The target is a DUF4387 domain-containing protein from Aminobacterium, and the sequence shown may be just one domain of it.

Target sequence: MKTKNICDLARTVRSKNAGSFMITLEIIFSDRSIYEKVKQSGVVTQEAIARAYDVPTEKVLDFMFFDPGMGIKANIRRSIASGGPSETDVYGCQQYAPLFSLEVPWDE

Starting nanobody, numbered sequentially along the chain: QVQLQESGGGLVQAGGSLRLSCAVSGILSSIAAMYWYRQAPGKQRELVAIIARTGRTIYADSAKGRFTISRDNTKNTVYLQMDNLKPEDTAVYYCNAFKQMENYWGQGTQVTVSS

A model of the two together, with the target as the first chain:
């Protein structure tokens, strides 16, 4: 069965720092039918995000599907504050790449 | 901990090519994402390319069509092939690993493109 990567299905995949100890993740879609198909696939779960980031599942917080906005949201708690090197905070918005491990079954 | 060592930089004329390497300590396949950034004098460090653990790639607009990020898990090495180089590509190029919510940086390799 063919798959499509989450980055090819979503309008936006992004991350940002949420204070010193958290990264916020968002996957936003522009097409309702694509969003619903991704949601119904069961591929995007708290556990899947945890595996993508190589963290225990309990570090993935506030996982939800926000249906009115066609979005998937989660937070990931860091074990160590992002304020080690200050440069880590500057690059928090580039830390969405692990989400690209998500492949959704996709039949045309 | 992850240690990174860039190599392959140097002086090249415009239109030329360079291949940068980033040697990664440990197991590259266990690292969630690998990045190339660059920083020209007096400018902020900017993203060039991303390669996820799955091999999926993303490029900054300035790199699309000219640069290729790749990885060789058996050699624990990430590459940046840079073709059709322009003077504005002159910068220190940095390898970055993102593993378990932490960023690791190399010391950088200088790329200088003469007109």
């Amino acid at each position: 069965m063919k798959t499509k990567n989450i980055c090819d299905l979503a309008r936006t995949v992004r991350s940002k720092n949420a204070g010193s100890f958290m990264i916020t993740l968002e996957i936003i879609f522009s097409d309702r039918s694509i969003y619903e198909k991704v949601k119904q696939s069961g591929v995007v779960t708290q556990e899947a995000i945890a595996r993508a980031y190589d963290v225990p599942t309990e570090k993935v917080l506030d996982f939800m599907f926000f249906d009115p906005g066609m979005g998937i949201k989660a937070n990931i708690r860091r074990s160590i504050a992002s304020g080690g090197p200050s440069e880590t905070d500057v690059y928090g918005c580039q830390q969405y790449a692990p989400l690209f491990s998500l492949e959704v079954p996709w039949d045309e | 901990q992850v240690q990174l060592q860039e190599s392959g930089g140097g002086l090249v004329q415009a239109g030329g090519s360079l291949r940068l390497s980033c040697a990664v300590s440990g197991i590259l396949s266990s690292i969630a994402a690998m990045y190339w950034y660059r920083q020209a004098p007096g400018k902020q460090r900017e993203l060039v390319a991303i390669i996820a653990r799955t091999g999926r790639t993303i490029y900054a607009d300035s790199a699309k069509g000219r640069f290729t990020i790749s990885r060789d898990n058996t050699k624990n090495t990430v590459y940046l092939q840079m073709d059709n180089l322009k003077p504005e590509d002159t910068a220190v190029y940095y390898c970055n690993a993102f593993k378990q919510m932490e960023n690791y940086w190399g010391q950088g390799t200088q790329v200088t493109v003469s007109s």

All structures and effects on binding were computed, and none was measured.

## Variant 1: R56P

We begin in the nanobody's CDR2, where R56P was predicted to be neutral. Arginine had rested against the target's C7 and F100 and formed a salt bridge with its D8. Proline kept the nonpolar contacts without the bridge. Elsewhere, the binder's R53 lost its salt bridge to target D54, while its Y37 and N103 gained hydrogen bonds to target Q94 and Q95. These gains and losses may have cancelled out. The starting design remained the parent, the best design so far and the basis for the next edit.

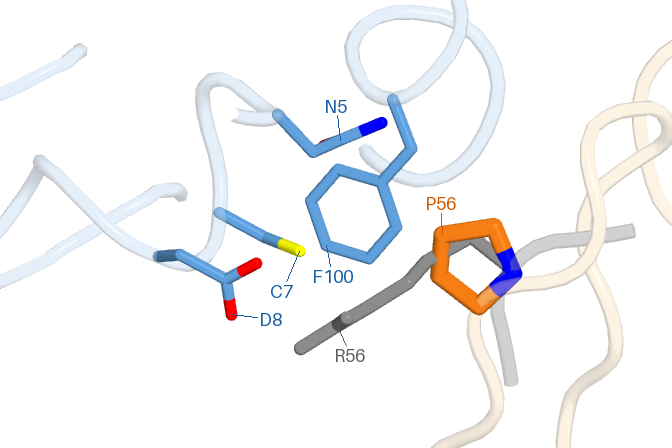
R56P beside target N5, C7, D8 and F100, with the old side chain in gray, the new one in orange and target residues in blue. Dashes in these pictures mark polar contacts in a single prediction; the discussion ignores those that don't recur across predictions.

## Variant 2: M101W

In CDR3, M101W was predicted to weaken binding sharply. Methionine had nestled among the target's I23, Y53, I76 and R78, with its backbone hydrogen-bonded to R78. The tryptophan variant could not be placed on the target reliably, so we cannot say what it touched. Plausibly, a rigid double ring was too large for a pocket that suited a slim, flexible chain. The parent was kept.

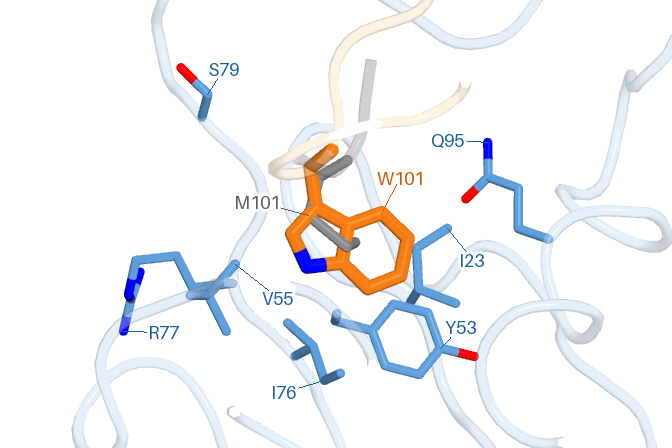
M101W with target I23, Y53, V55 and I76.

## Variant 3: T54A

Back in CDR2, T54A was computed to be favorable. Threonine had hydrogen-bonded to the backbone of target F100 and leaned on the neighboring S101, both in a helix. Alanine retained only the contact with S101. Giving up a hydrogen bond does not itself explain a gain, but a small, unbranched side chain may have fitted more easily against the helix. This variant became the parent.

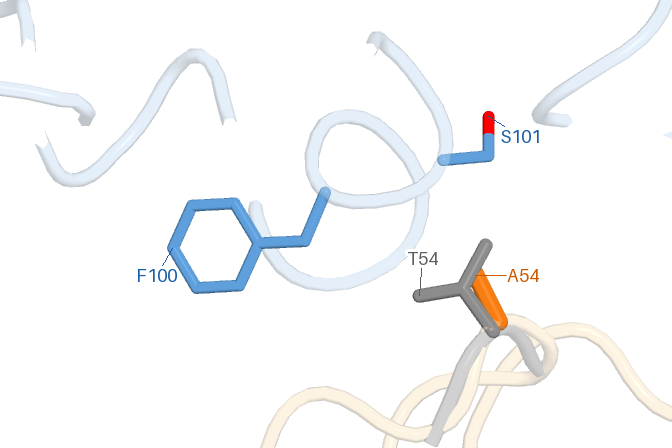
T54A with target F100 and S101.

## Variant 4: R56K

The CDR2 edit R56K left predicted binding essentially unchanged. Like arginine, lysine lay against target C7 and F100 and formed a salt bridge with D8. Both residues offer a hydrocarbon stem with a positive tip, and here they appeared interchangeable. The edit was not carried forward.

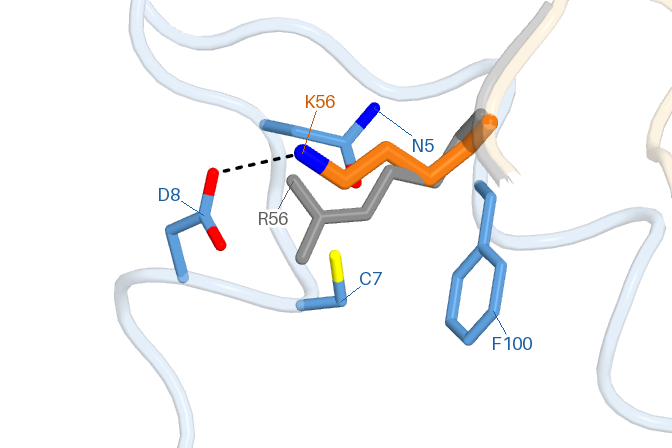
R56K with target N5, C7, D8 and F100.

## Variant 5: I58V

I58V, also in CDR2, was predicted to strengthen binding. Valine is one carbon shorter than isoleucine, yet it still reached the target's F100. Meanwhile the binder's A52 came into contact with that same ring, and its Q100 gained a hydrogen bond to the backbone of target D54. Trimming one side chain may have let its neighbors settle closer. The new parent carried T54A and I58V.

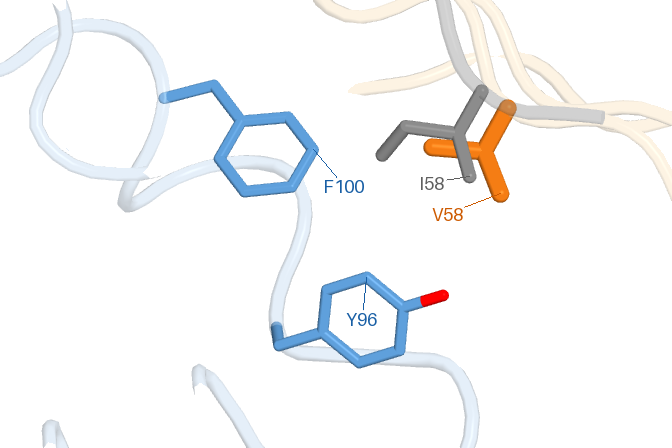
I58V with target Y96 and F100.

## Variant 6: A32V

Moving to CDR1, A32V was predicted to be strongly deleterious. Valine touched the target's P98, just as alanine had. However, the binder's A52 lost contact with target A97, and its R53 lost a hydrogen bond to the backbone of target A52. The extra methyl groups probably acted as a wedge, holding nearby CDR2 away from the surface. Alanine stayed.

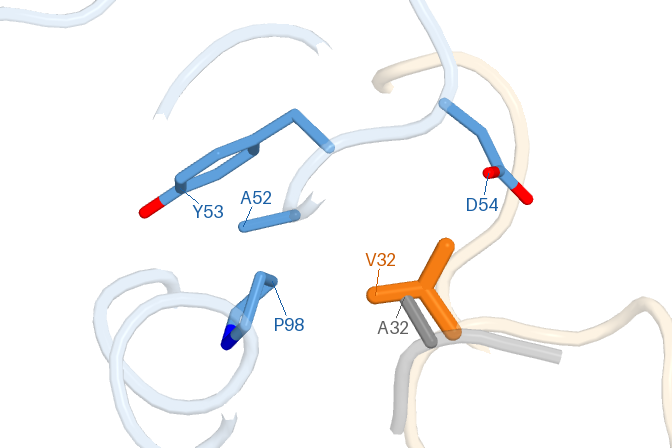
A32V with target A52, Y53, D54 and P98.

## Variant 7: F98L

For F98L in CDR3, the predicted effect was neutral. Phenylalanine had lain against the target's Y53, Q95 and P98, and leucine kept Q95 and P98 but no longer reached Y53. This suggests that hydrophobic bulk mattered more here than the aromatic ring. With no advantage to the edit, the parent retained F98.

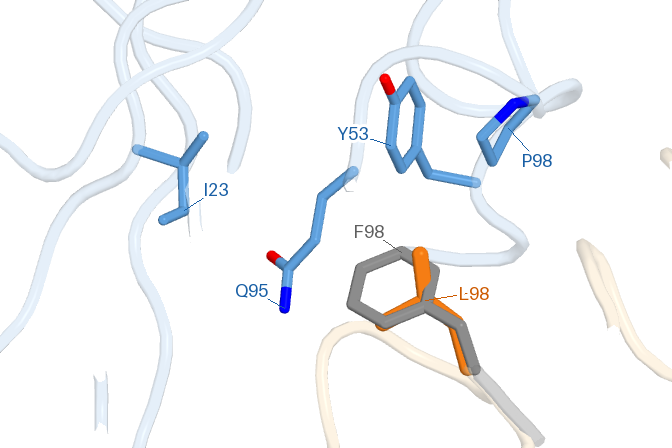
F98L with target I23, Y53, Q95 and P98.

## Variant 8: R53S

Weaker binding was predicted for R53S in CDR2. Arginine had hydrogen-bonded to the backbone of target A52, near the end of a helix, and formed a salt bridge with D54 in the adjoining loop. Serine made no lasting contact with the target. A backbone carbonyl next to an acidic side chain is a natural site for a long, positive residue, and serine presumably lacked both the reach and the charge. The parent was unchanged.

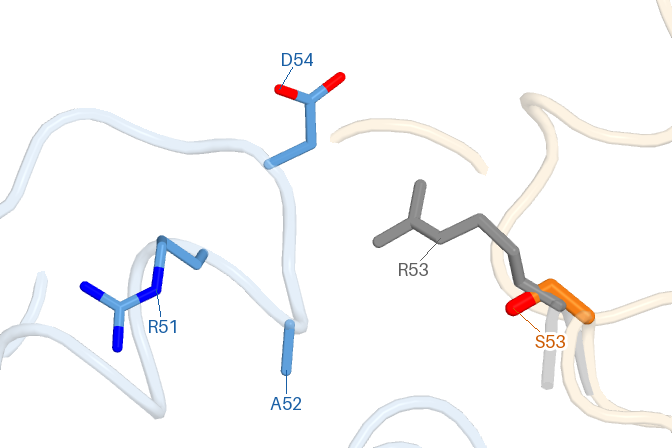
R53S with target R51, A52 and D54.

## Variant 9: Y35P

Y35P, at the end of CDR1, was computed to be highly unfavorable. Tyrosine had pressed against target Q94 and hydrogen-bonded to its backbone. Proline touched A97 instead, and the whole nanobody shifted. The binder's A32, A33 and I50 found new contacts, but its framework residues Y37 and R45 came away from target Y91, and L47 from Q94. The tyrosine seems to have helped set the binding orientation, although proline may also have distorted the nanobody's own backbone. The variant was dropped.

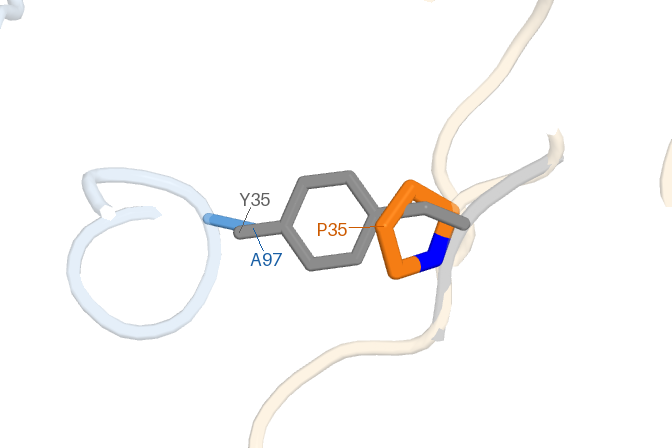
Y35P with target A97, the old binder laid onto the new pose.

## Variant 10: R56P

R56P came up again, now alongside T54A and I58V, and was predicted to be beneficial. In this parent, arginine had touched target N5, C7 and F100 and paired with D8. Proline kept only C7 and F100. The binder's A54 regained contact with target S101, while its N103 lost a hydrogen bond to target Q95.

Why would an edit that was neutral earlier help now? Proline restricts the backbone, and it may have stabilized a CDR2 shape that the smaller residues at 54 and 58 made possible. This time, too, the salt bridge from the binder's R53 survived. An edit's value evidently depended on its surroundings. This variant, with all three edits, became the parent.

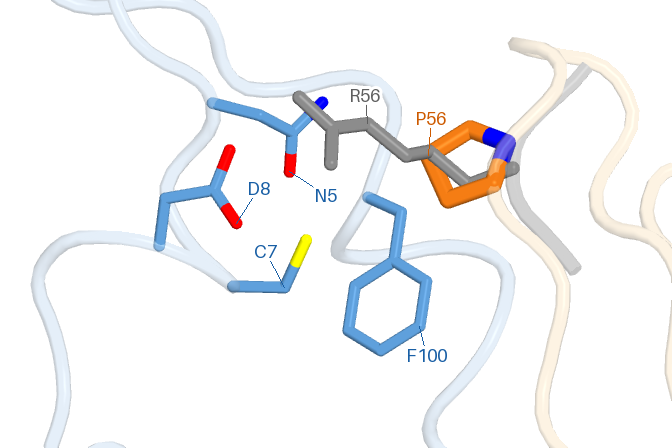
R56P with target N5, C7, D8 and F100.

## Variant 11: M101L

In CDR3, M101L was computed to make little difference. Leucine preserved methionine's contacts with target Y53, I76 and R78, including the backbone hydrogen bond, and traded I23 for V55. Taken with the tryptophan result, this suggests a pocket that accepts medium-sized aliphatic side chains but has little room for more. Methionine was retained.

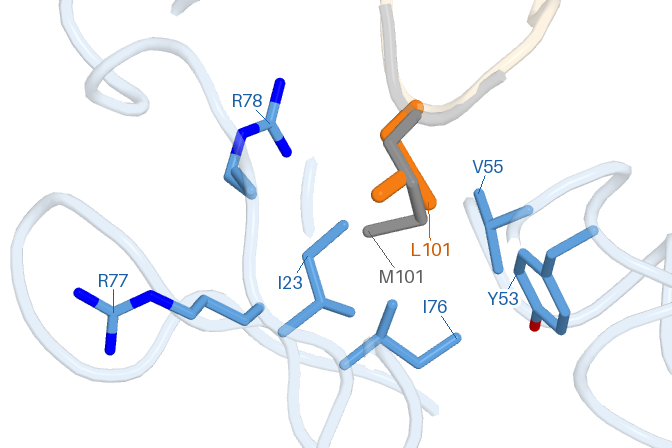
M101L with target I23, Y53, V55, I76, R77 and R78.

## Variant 12: P56M

The CDR2 edit P56M was predicted to weaken binding. Methionine covered target C7 and F100, as proline had, and extended to N5, but the binder's A54 slipped off target S101. Touching more of the target was not enough, perhaps because the loop had lost proline's constraint. The parent kept P56.

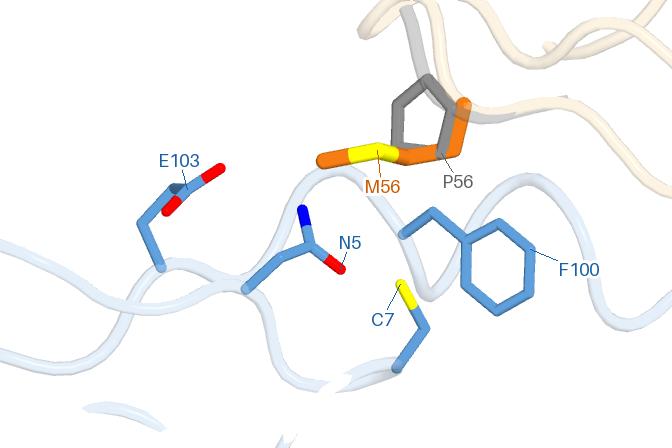
P56M with target N5, C7, F100 and E103.

## Variant 13: P56L

At the same position, P56L was predicted to be markedly deleterious. Leucine also added target N5 to C7 and F100, and the binder's N103 and W105 even gained hydrogen bonds to target Q95 and E87. These contacts do not account for so large a drop. Since arginine, methionine and leucine all trailed proline in this setting, backbone shape may have mattered most, with leucine's branched bulk perhaps an added burden. Proline stayed.

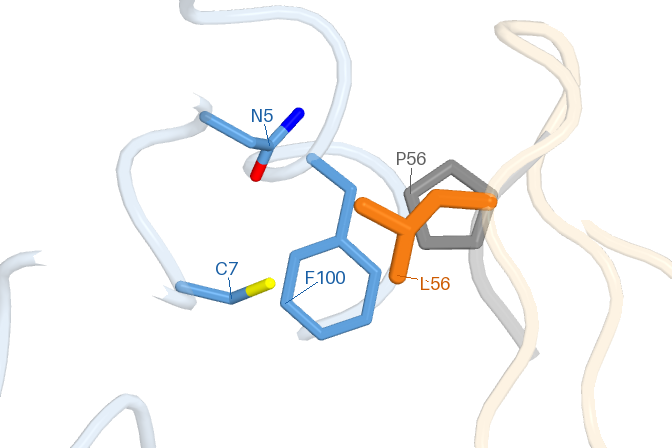
P56L with target N5, C7 and F100.

## Variant 14: Y35W

Y35W, at the end of CDR1, was predicted to weaken binding substantially. Tryptophan kept tyrosine's contact and backbone hydrogen bond with target Q94 and also reached Q95, while the binder's Y37 gained a hydrogen bond to Q94. In CDR2, though, R53 lost its hydrogen bond to the backbone of target A52, and A54 left target S101. The larger ring may have propped the two surfaces apart. Like the proline result, this pointed to a close fit for tyrosine, which the parent kept.

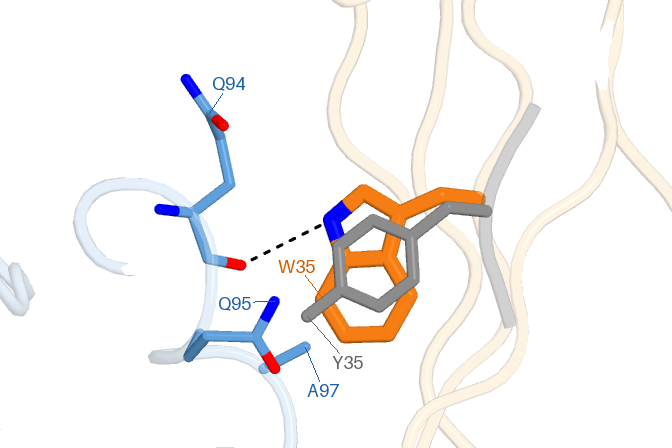
Y35W with target Q94, Q95 and A97.

## Variant 15: A52G

Changing the binder's CDR2 by A52G was computed to be very unfavorable. Alanine's methyl group had sat against target A97 and F100, whereas glycine only grazed A97. The binder's I50 also lost target Y96 and its A54 lost S101, although its R53 gained a hydrogen bond to the backbone of target R51. Removing the methyl probably left a gap and made the loop more flexible, so smaller was not always better in CDR2. The edit was discarded.

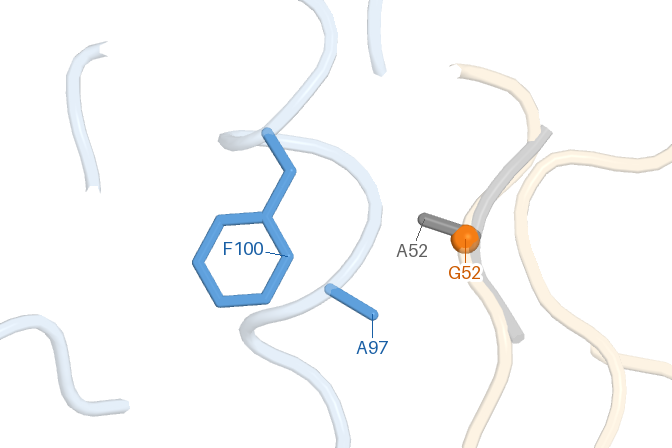
A52G with target A97 and F100.

## Variant 16: N103R

In CDR3, the prediction for N103R was weaker binding. Asparagine had only brushed target Q95, and arginine formed a new salt bridge with target D89. The binder's Y37 picked up contacts with target Q94, and its R45 with T88, but Y37, R45 and W105 all lost their hold on target Y91. The salt bridge apparently did not make up for uncovering that aromatic side chain. N103 remained.

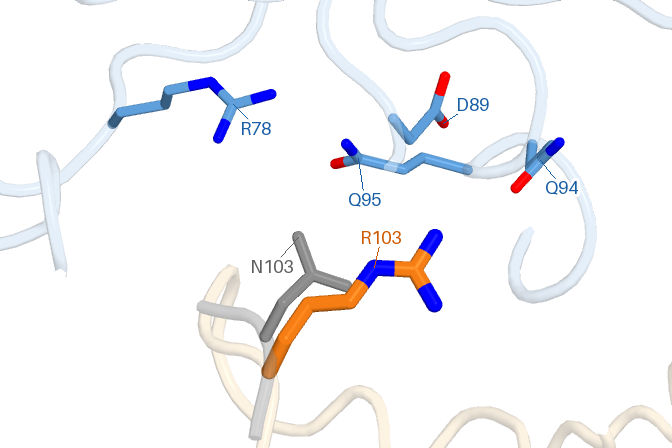
N103R with target R78, D89, Q94 and Q95.

## Variant 17: V58I

V58I restored the original CDR2 residue and was predicted to be deleterious. Isoleucine touched target Y96 as well as F100, whereas valine had touched only F100. The added contact does not explain the loss, but the result agreed with the earlier edit in the opposite direction, suggesting that the extra carbon crowded this site. Valine was kept.

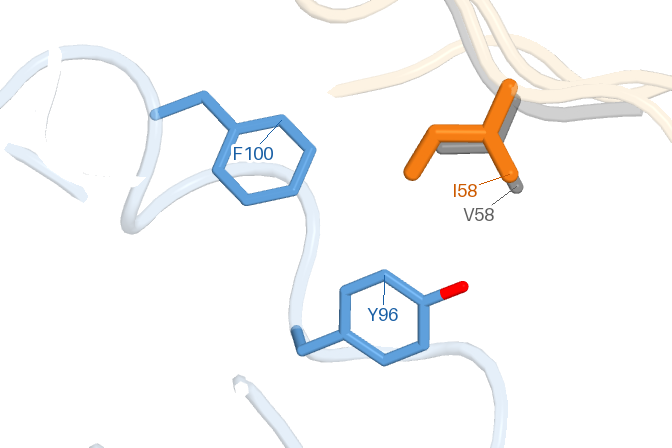
V58I with target Y96 and F100.

## The best design and what the target wants

The best design overall was variant 10, which carried T54A, R56P and I58V, all in CDR2. It was predicted to bind far more strongly than the starting nanobody, with a confidently modelled interface.

Final sequence: QVQLQESGGGLVQAGGSLRLSCAVSGILSSIAAMYWYRQAPGKQRELVAIIARAGPTVYADSAKGRFTISRDNTKNTVYLQMDNLKPEDTAVYYCNAFKQMENYWGQGTQVTVSS

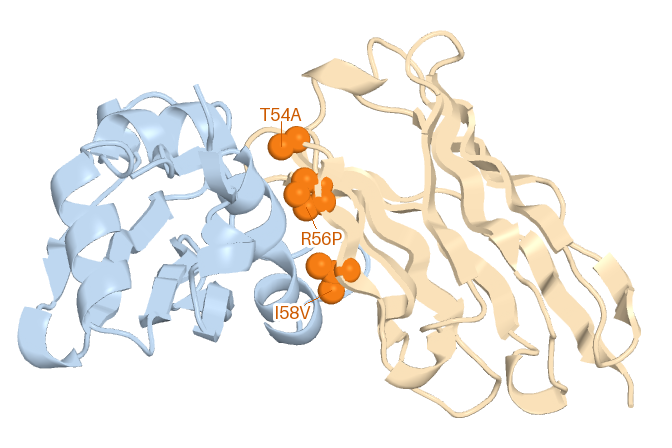
The final complex, with the target in pale blue, the binder in pale orange and the side chains that differ from the start as orange spheres.

The predictions favored a close, compact fit along the target's helical surface from Y91 to S101. Around target A97, F100, S101 and C7, that meant alanine at binder positions 52 and 54, valine at 58 and, with those in place, proline at 56. Target P98 was best met by the small A32 and a hydrophobic residue at 98, either phenylalanine or leucine. The binder's Y35 and L47 held target Q94, its I50 met Y96, and its Y37, R45 and W105 covered Y91.

Beyond that surface, the predictions favored arginine at binder position 53, facing target D54 and the backbone of A52. They also favored methionine or leucine at 101, in the pocket lined by target Y53, I76 and R78.

They argued against extra bulk at binder positions 32, 35, 58 and 101, proline at 35, glycine at 52, serine at 53, methionine or leucine at 56, and arginine at 103. Additional contacts, even a salt bridge, were no guarantee of better predicted binding, especially when CDR2 or the framework lost its seating on the target.